The target is a DUF29 domain-containing protein from Cyanobacteriota: MEPQVKAKPPSLYEADYQLWLDQTIAQLKARNFSDLDLENLVEEIESLGRSEKQAIASYLMRLCEHLLKIKYWESEREMCLRGWKREVINFRLQIQEGLETSPSLKSFLQDSFAKQYKNGRKLFLNASDLNASLVPQEPEFTLEQALDEDWLPWQPE

The starting design is a minibinder of 63 residues: SKEREEMRAYLRYFQASLAEIELQIERLAKLGSENGRSRRAKRLRLAGIFRGAIAAFEDMLAQ

Folding the sequences together gives this model.
């Protein structure tokens, strides 16, 4: 049976990234175009963009999770609120760093907010064992509120 | 030729990518965080690669 009709041998990029990087730099310094791995240079650029989107989406999901902890996990609030607030601050700072670096990620976050809220809600319900009917399936706050450093979904009296 | 047209397309793509990476490097330099420093270091390495690729393509296209 022929399982490899379209298989490619692995490139150095896939087999040993650091060695590929060092050789690519050496080839460029020597002006050796014929051996330059143009396909994977393009992939390196595209991979950078994908990893930025994945990181900022994960921070938004974890932010939503912690906003829900603050609002709905009443039994743990007295012991944990300070820790949850610290995590909210951290996730907001990470998202702000991403947006300051790449402002176009704002529309990506807007498009994915409902998804990241739902994923964060799933994580929160799993951690808290609360009845799912207590926590809205759709966000009751906007992306702008989530990212507002002066806003929390619950405050002590 | 077709090969030179492909080289010009790569040159334009690398120039645009380098310009965006350099803006990100400047923005990351203003952050004092360890995460910002790590992201900046990766971009500095890529910028060096793309400056090299651009210079190489410019030399070959000038012949």

The site is mostly helical. The target offers a hydrophobic patch that includes Leu28, Leu38, Leu41, Val42, Ile45 and Leu48, and a more polar region around Glu52, Glu97 and Thr101. The binder meets these with two helices and the loop between them. All structures and binding effects here are computed, not measured. Each mutant is made from, and compared with, the best design so far, called the incumbent.

Would you expect arginine 39 to histidine to loosen this binder's hold on the target?

Prediction: Yes, it loosens. Arg39, on the binder's second helix, forms a salt bridge with target Glu52. Histidine is shorter and mostly uncharged, so it probably cannot sustain that pairing, though the mutant cannot be placed reliably on the target. Arginine stays.

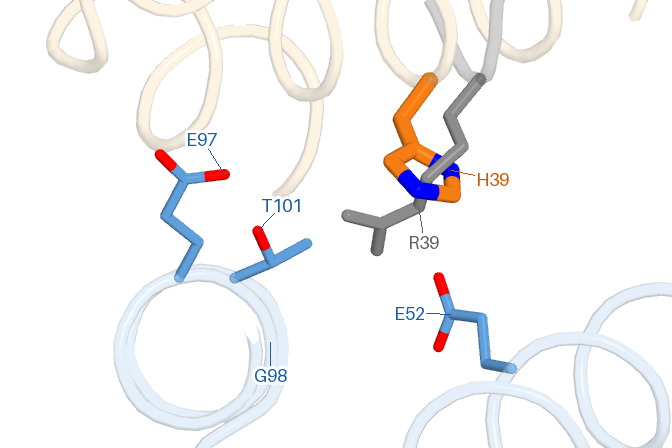
Arginine 39 to histidine, with the old side chain in gray, the new one in orange, and target Glu52, Glu97, Gly98 and Thr101 in blue. Here and below, any dashes link polar atoms that lie close in one sampled model; the text follows the consensus of the predictions, so the two can differ.

Does leucine 28 to phenylalanine favour or disfavour predicted binding?

Prediction: It disfavours binding. Leu28, on the binder's first helix, rests against target Thr101. The mutant's position is uncertain, so it is only an inference that a rigid ring fits this spot less well. The incumbent stands.

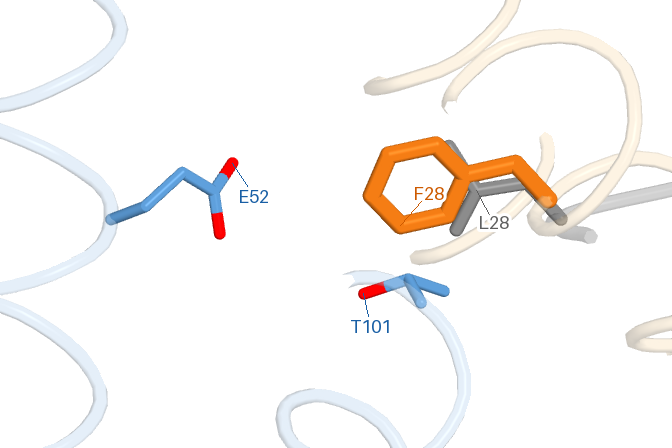
Leucine 28 to phenylalanine, shown with target Glu52 and Thr101.

Is the alanine 53 to isoleucine mutant expected to be a stronger binder?

Prediction: No, it is a weaker one. Ala53, on the binder's second helix, just grazes target Leu28. A branched side chain may crowd that space, but there is no dependable model of the mutant complex to confirm it. Alanine is retained.

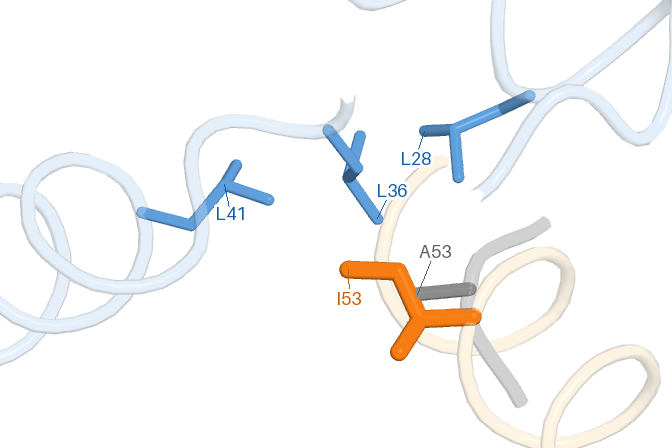
Alanine 53 to isoleucine, shown with target Leu28, Leu36 and Leu41.

How does arginine 43 to tyrosine look for binding?

Prediction: Poor; binding deteriorates. Arg43, on the binder's second helix, does two jobs, lying against target Leu48 and forming a salt bridge with target Glu52. The mutant's contacts are unresolved, but tyrosine has no positive charge for the second job, a likely reason for the decline. Arginine remains.

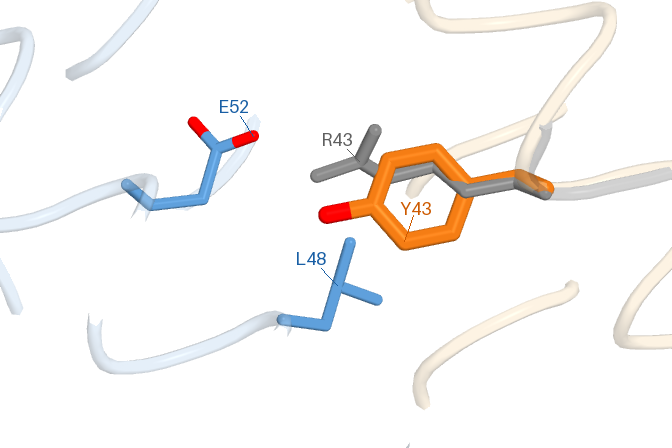
Arginine 43 to tyrosine, laid onto the incumbent's pose, with target Leu48 and Glu52.

What is the effect of glycine 36 to alanine on binding?

Prediction: Positive. Gly36, near the start of the binder's second helix, has no lasting contact with the target. Alanine brushes target Glu97, and binder Arg39 gains a salt bridge to that same glutamate. Alanine favours a helix much more than glycine does, so it may steady this turn and help position its neighbours. This mutant becomes the incumbent.

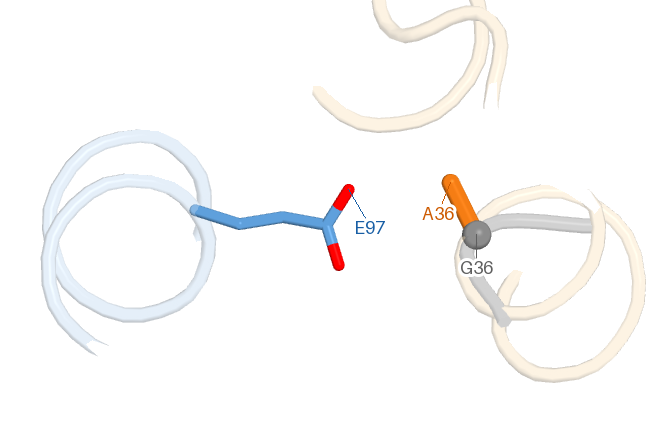
Glycine 36 to alanine, shown with target Glu97.

Is the aspartate 59 to glutamate mutant expected to keep, gain or lose binding?

Prediction: It is likely to keep it. Near the end of the binder's second helix, either acid forms a salt bridge with target Arg31. The charge is preserved, and the extra methylene seems to matter little. The incumbent keeps aspartate.

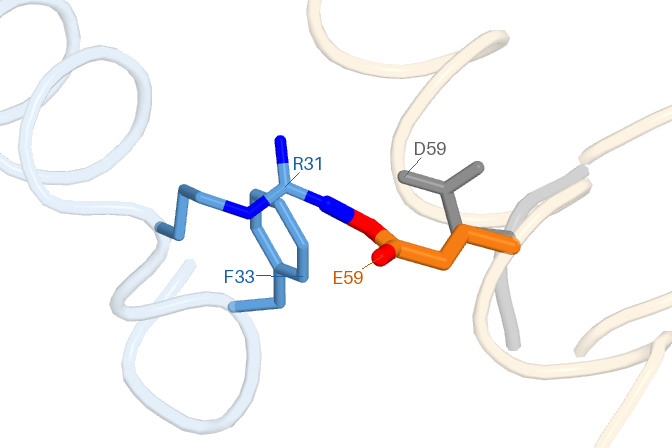
Aspartate 59 to glutamate, shown with target Arg31 and Phe33.

Would you expect leucine 46 to tyrosine to loosen the binder's hold?

Prediction: Yes, it loosens greatly. Leu46, midway along the binder's second helix, sits against target Glu44. No trustworthy arrangement emerges for the mutant, but a long ring with a polar tip may be hard to accommodate where a compact hydrocarbon fits. The substitution is dropped.

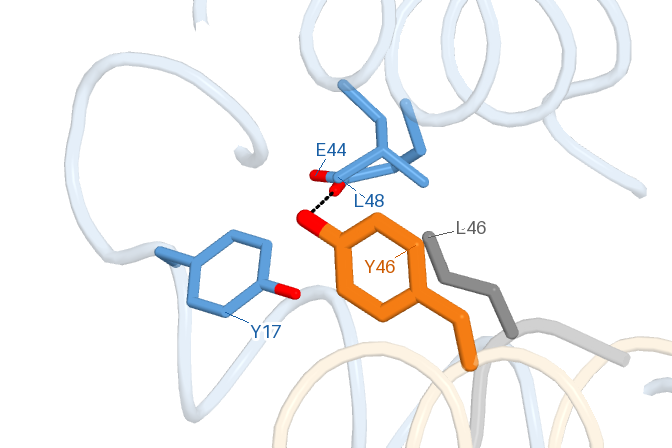
Leucine 46 to tyrosine, shown with target Tyr17, Glu44 and Leu48.

Does phenylalanine 50 to isoleucine favour or disfavour modelled binding?

Prediction: It favours binding. Phe50, on the binder's second helix, contacts target Leu41 and Ile45, and isoleucine keeps only Ile45. Elsewhere, however, binder Tyr13 gains a hydrogen bond to target Glu46, and binder Leu46 now meets target Ile45. The smaller side chain may let both helices settle more comfortably. The new incumbent carries Ala36 and Ile50.

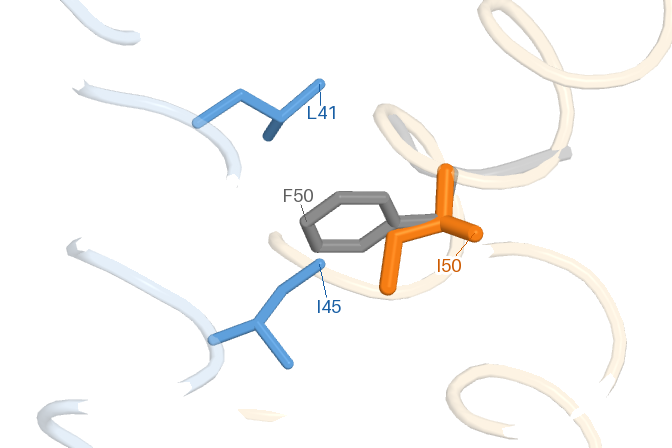
Phenylalanine 50 to isoleucine, shown with target Leu41 and Ile45.

Is the isoleucine 21 to tryptophan mutant predicted to be a stronger binder?

Prediction: No, it is far weaker. Ile21, on the binder's first helix, touches target Leu48, and tryptophan reaches target Ile45 as well. Yet binder Asn35 loses its hydrogen bond to target Glu97, and binder Arg39 comes away from target Thr101. The bulky ring seems to gain a local contact by disturbing the fit farther away. Isoleucine stays.

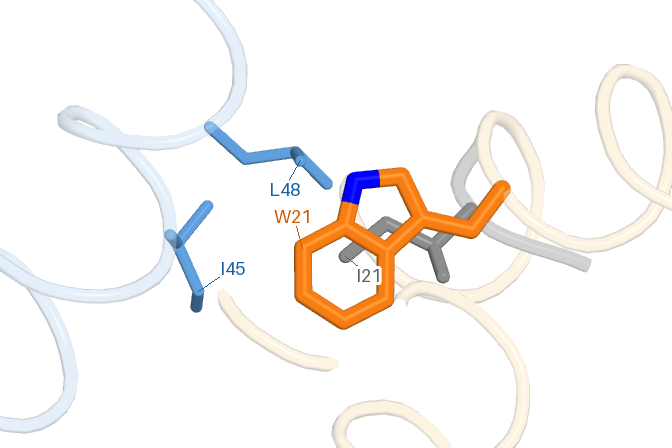
Isoleucine 21 to tryptophan, shown with target Ile45 and Leu48.

How does arginine 43 to methionine look for binding?

Prediction: Very poor; binding deteriorates sharply. Methionine gives up both the packing against target Leu48 and the salt bridge with target Glu52, which it merely skims. The bridge from binder Arg39 to target Glu97 also disappears. Taken with the tyrosine mutant, this suggests that position 43 needs positive charge as well as length. The incumbent is unchanged.

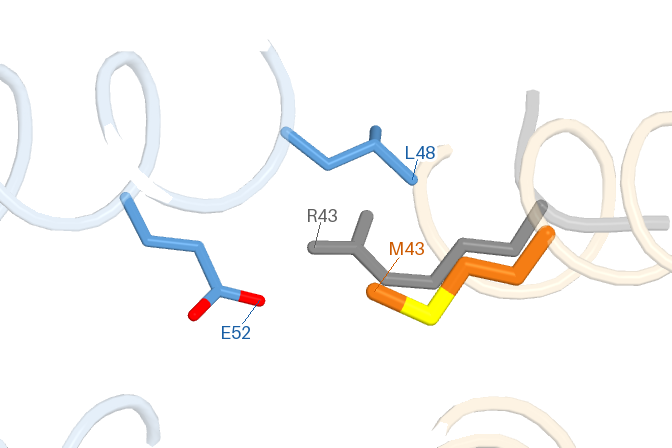
Arginine 43 to methionine, shown with target Leu48 and Glu52.

What is the effect of arginine 27 to methionine on binding?

Prediction: Negative. Arg27, on the binder's first helix, lies across target Glu100, Thr101 and Pro103 and donates a hydrogen bond to the Thr101 backbone. Methionine retains only a faint contact with Glu100, and binder Arg39 also loses touch with Thr101. Without a donor group, the side chain probably has little to anchor it. Arginine is kept.

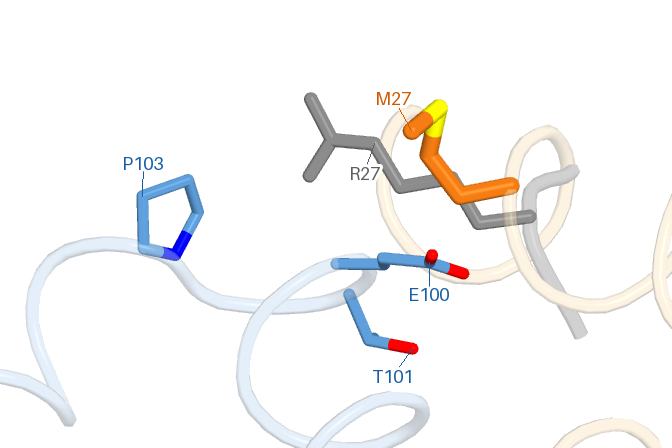
Arginine 27 to methionine, shown with target Glu100, Thr101 and Pro103.

Should the alanine 36 to lysine mutant keep, gain or lose binding?

Prediction: It is likely to lose binding. Where alanine hardly reaches target Glu97, lysine presses against it and forms a salt bridge. But binder Ser33 and Asn35 lose their hydrogen bonds to that glutamate, and binder Arg39 loses its bridge to it. Lysine appears to displace partners worth more than itself, and alanine stays.

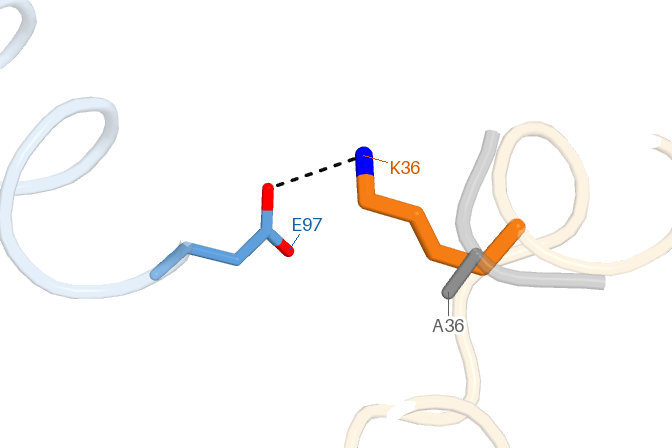
Alanine 36 to lysine, shown with target Glu97.

Would you expect lysine 42 to histidine to loosen the binder's hold?

Prediction: No, the hold is about the same. Lys42, on the binder's second helix, leans on target Leu48, whereas histidine forms a hydrogen bond with target Glu44. One modest interaction apparently compensates for the other. The incumbent retains lysine.

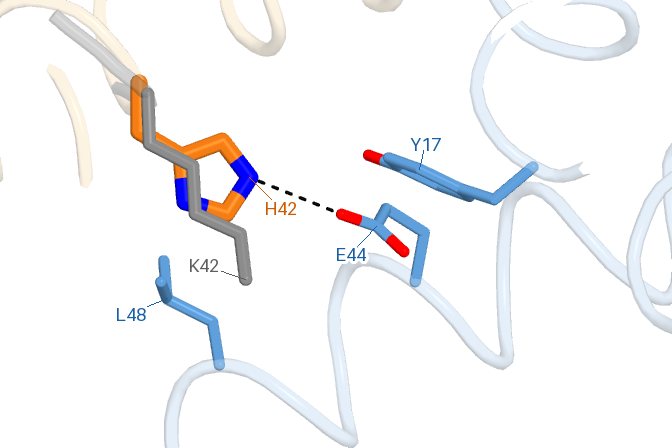
Lysine 42 to histidine, shown with target Tyr17, Glu44 and Leu48.

Does phenylalanine 57 to leucine favour or disfavour computed binding?

Prediction: It favours binding. Phe57, late in the binder's second helix, packs against target Leu38, while leucine makes only glancing contact with it. Nothing new appears elsewhere, so the contacts do not explain the gain. Leu57 joins Ala36 and Ile50 in the incumbent.

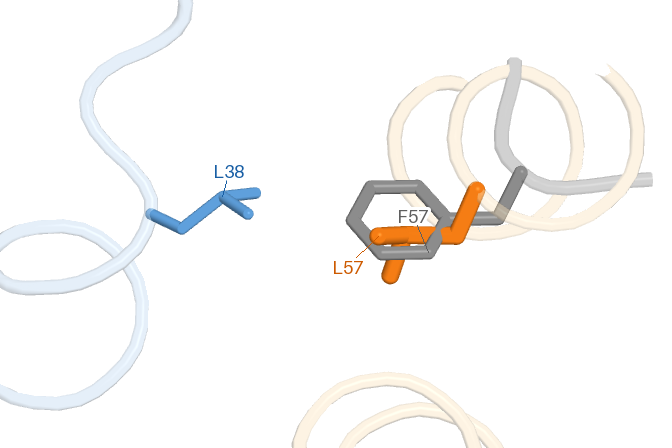
Phenylalanine 57 to leucine, shown with target Leu38.

With binder Leu57 in place, is alanine 36 to lysine expected to give a stronger binder?

Prediction: No, a weaker one. Lysine again replaces alanine's light touch on target Glu97 with packing and a salt bridge, and binder Ser33 again loses its hydrogen bond there. Seeing this in two backgrounds supports the idea of competition for the glutamate. The incumbent stands.

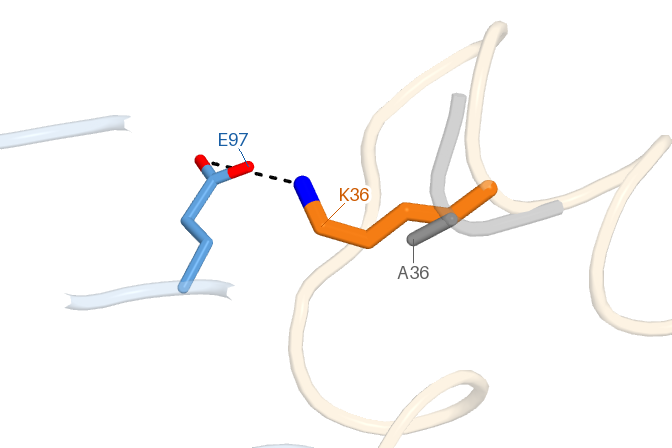
Alanine 36 to lysine, shown with target Glu97.

How does leucine 46 to lysine look for binding?

Prediction: Very poor; binding falls steeply. In the incumbent, Leu46 rests on target Ile45. Lysine instead contacts target Leu48 and engages target Glu44 through a salt bridge and a hydrogen bond to its backbone. Binder Ile21 picks up target Leu48, and binder Ile49 picks up target Leu21 but leaves target Ile25, Leu28 and Leu41. The new polar bonds seem to draw the helix off its hydrophobic seat. As with tyrosine, a longer, more polar residue appears ill suited here, and leucine remains.

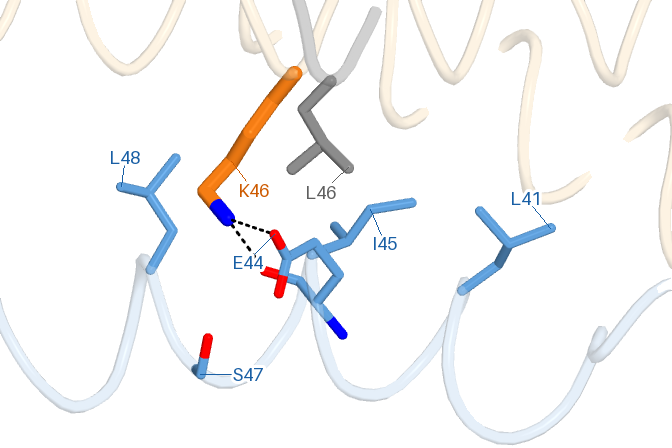
Leucine 46 to lysine, shown with target Leu41, Glu44, Ile45, Ser47 and Leu48.

What, in brief, is the effect of phenylalanine 14 to leucine on binding?

Prediction: Strongly negative. Phe14, on the binder's first helix, spans target Leu38, Leu41, Val42 and Ile45, of which leucine reaches only Leu41. Binder Tyr13 also loses its hydrogen bond to target Glu46, and binder Arg45 its contact with target Leu21. Hydrophobicity alone seems insufficient, since the patch probably needs the breadth of the ring. Phenylalanine stays.

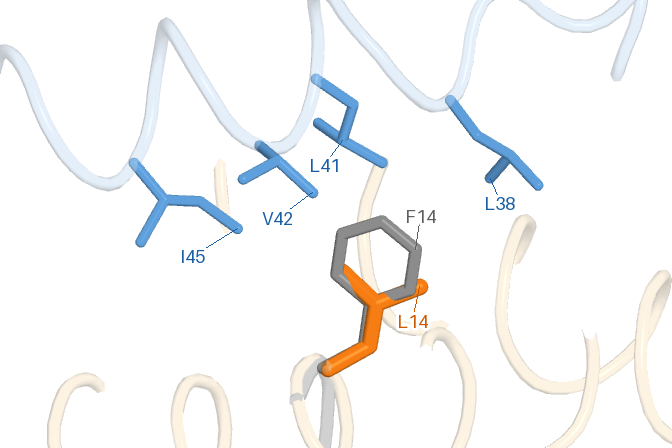
Phenylalanine 14 to leucine, shown with target Leu38, Leu41, Val42 and Ile45.

The best design overall combines glycine 36 to alanine, phenylalanine 50 to isoleucine and phenylalanine 57 to leucine. It is predicted to bind far better than the starting design, and its interface is modelled with confidence.

Its sequence is: SKEREEMRAYLRYFQASLAEIELQIERLAKLGSENARSRRAKRLRLAGIIRGAIAALEDMLAQ

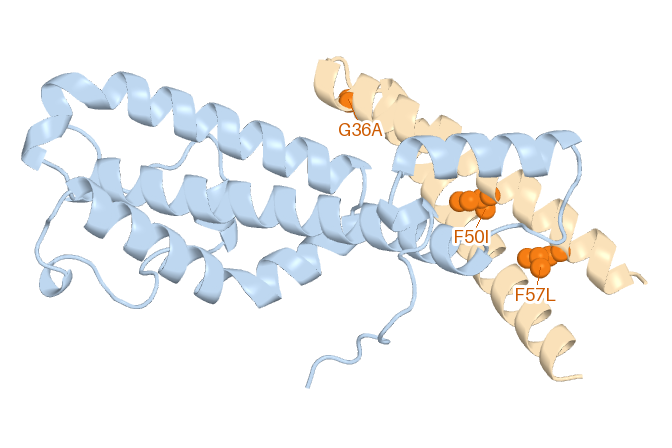
The final complex, with the target in pale blue, the binder in pale orange and the side chains that differ from the start as orange spheres.

Over the target's hydrophobic patch, the predictions favour a broad aromatic ring at binder position 14, accompanied in the model by Tyr10 and Tyr13. On the binder's second helix they favour aliphatic side chains: leucine at 46, isoleucine at 50 beside Ile49, leucine at 57 and a small alanine at 53.

At the polar region, they favour binder arginines at 39 and 43 to pair with target Glu52, and at 27 to reach the backbone of target Thr101. Alanine suits position 36, leaving target Glu97 available to binder Ser33 and Asn35. Binder positions 42 and 59 each tolerate the one alternative tried.

The predictions argue against extra bulk at binder positions 21, 28 and 53, longer polar residues at 46, a smaller side chain at 14, and uncharged replacements for those three arginines. They also caution against a new salt bridge, as lysine makes at 36 or 46, when it comes at the expense of existing hydrogen bonds or hydrophobic packing.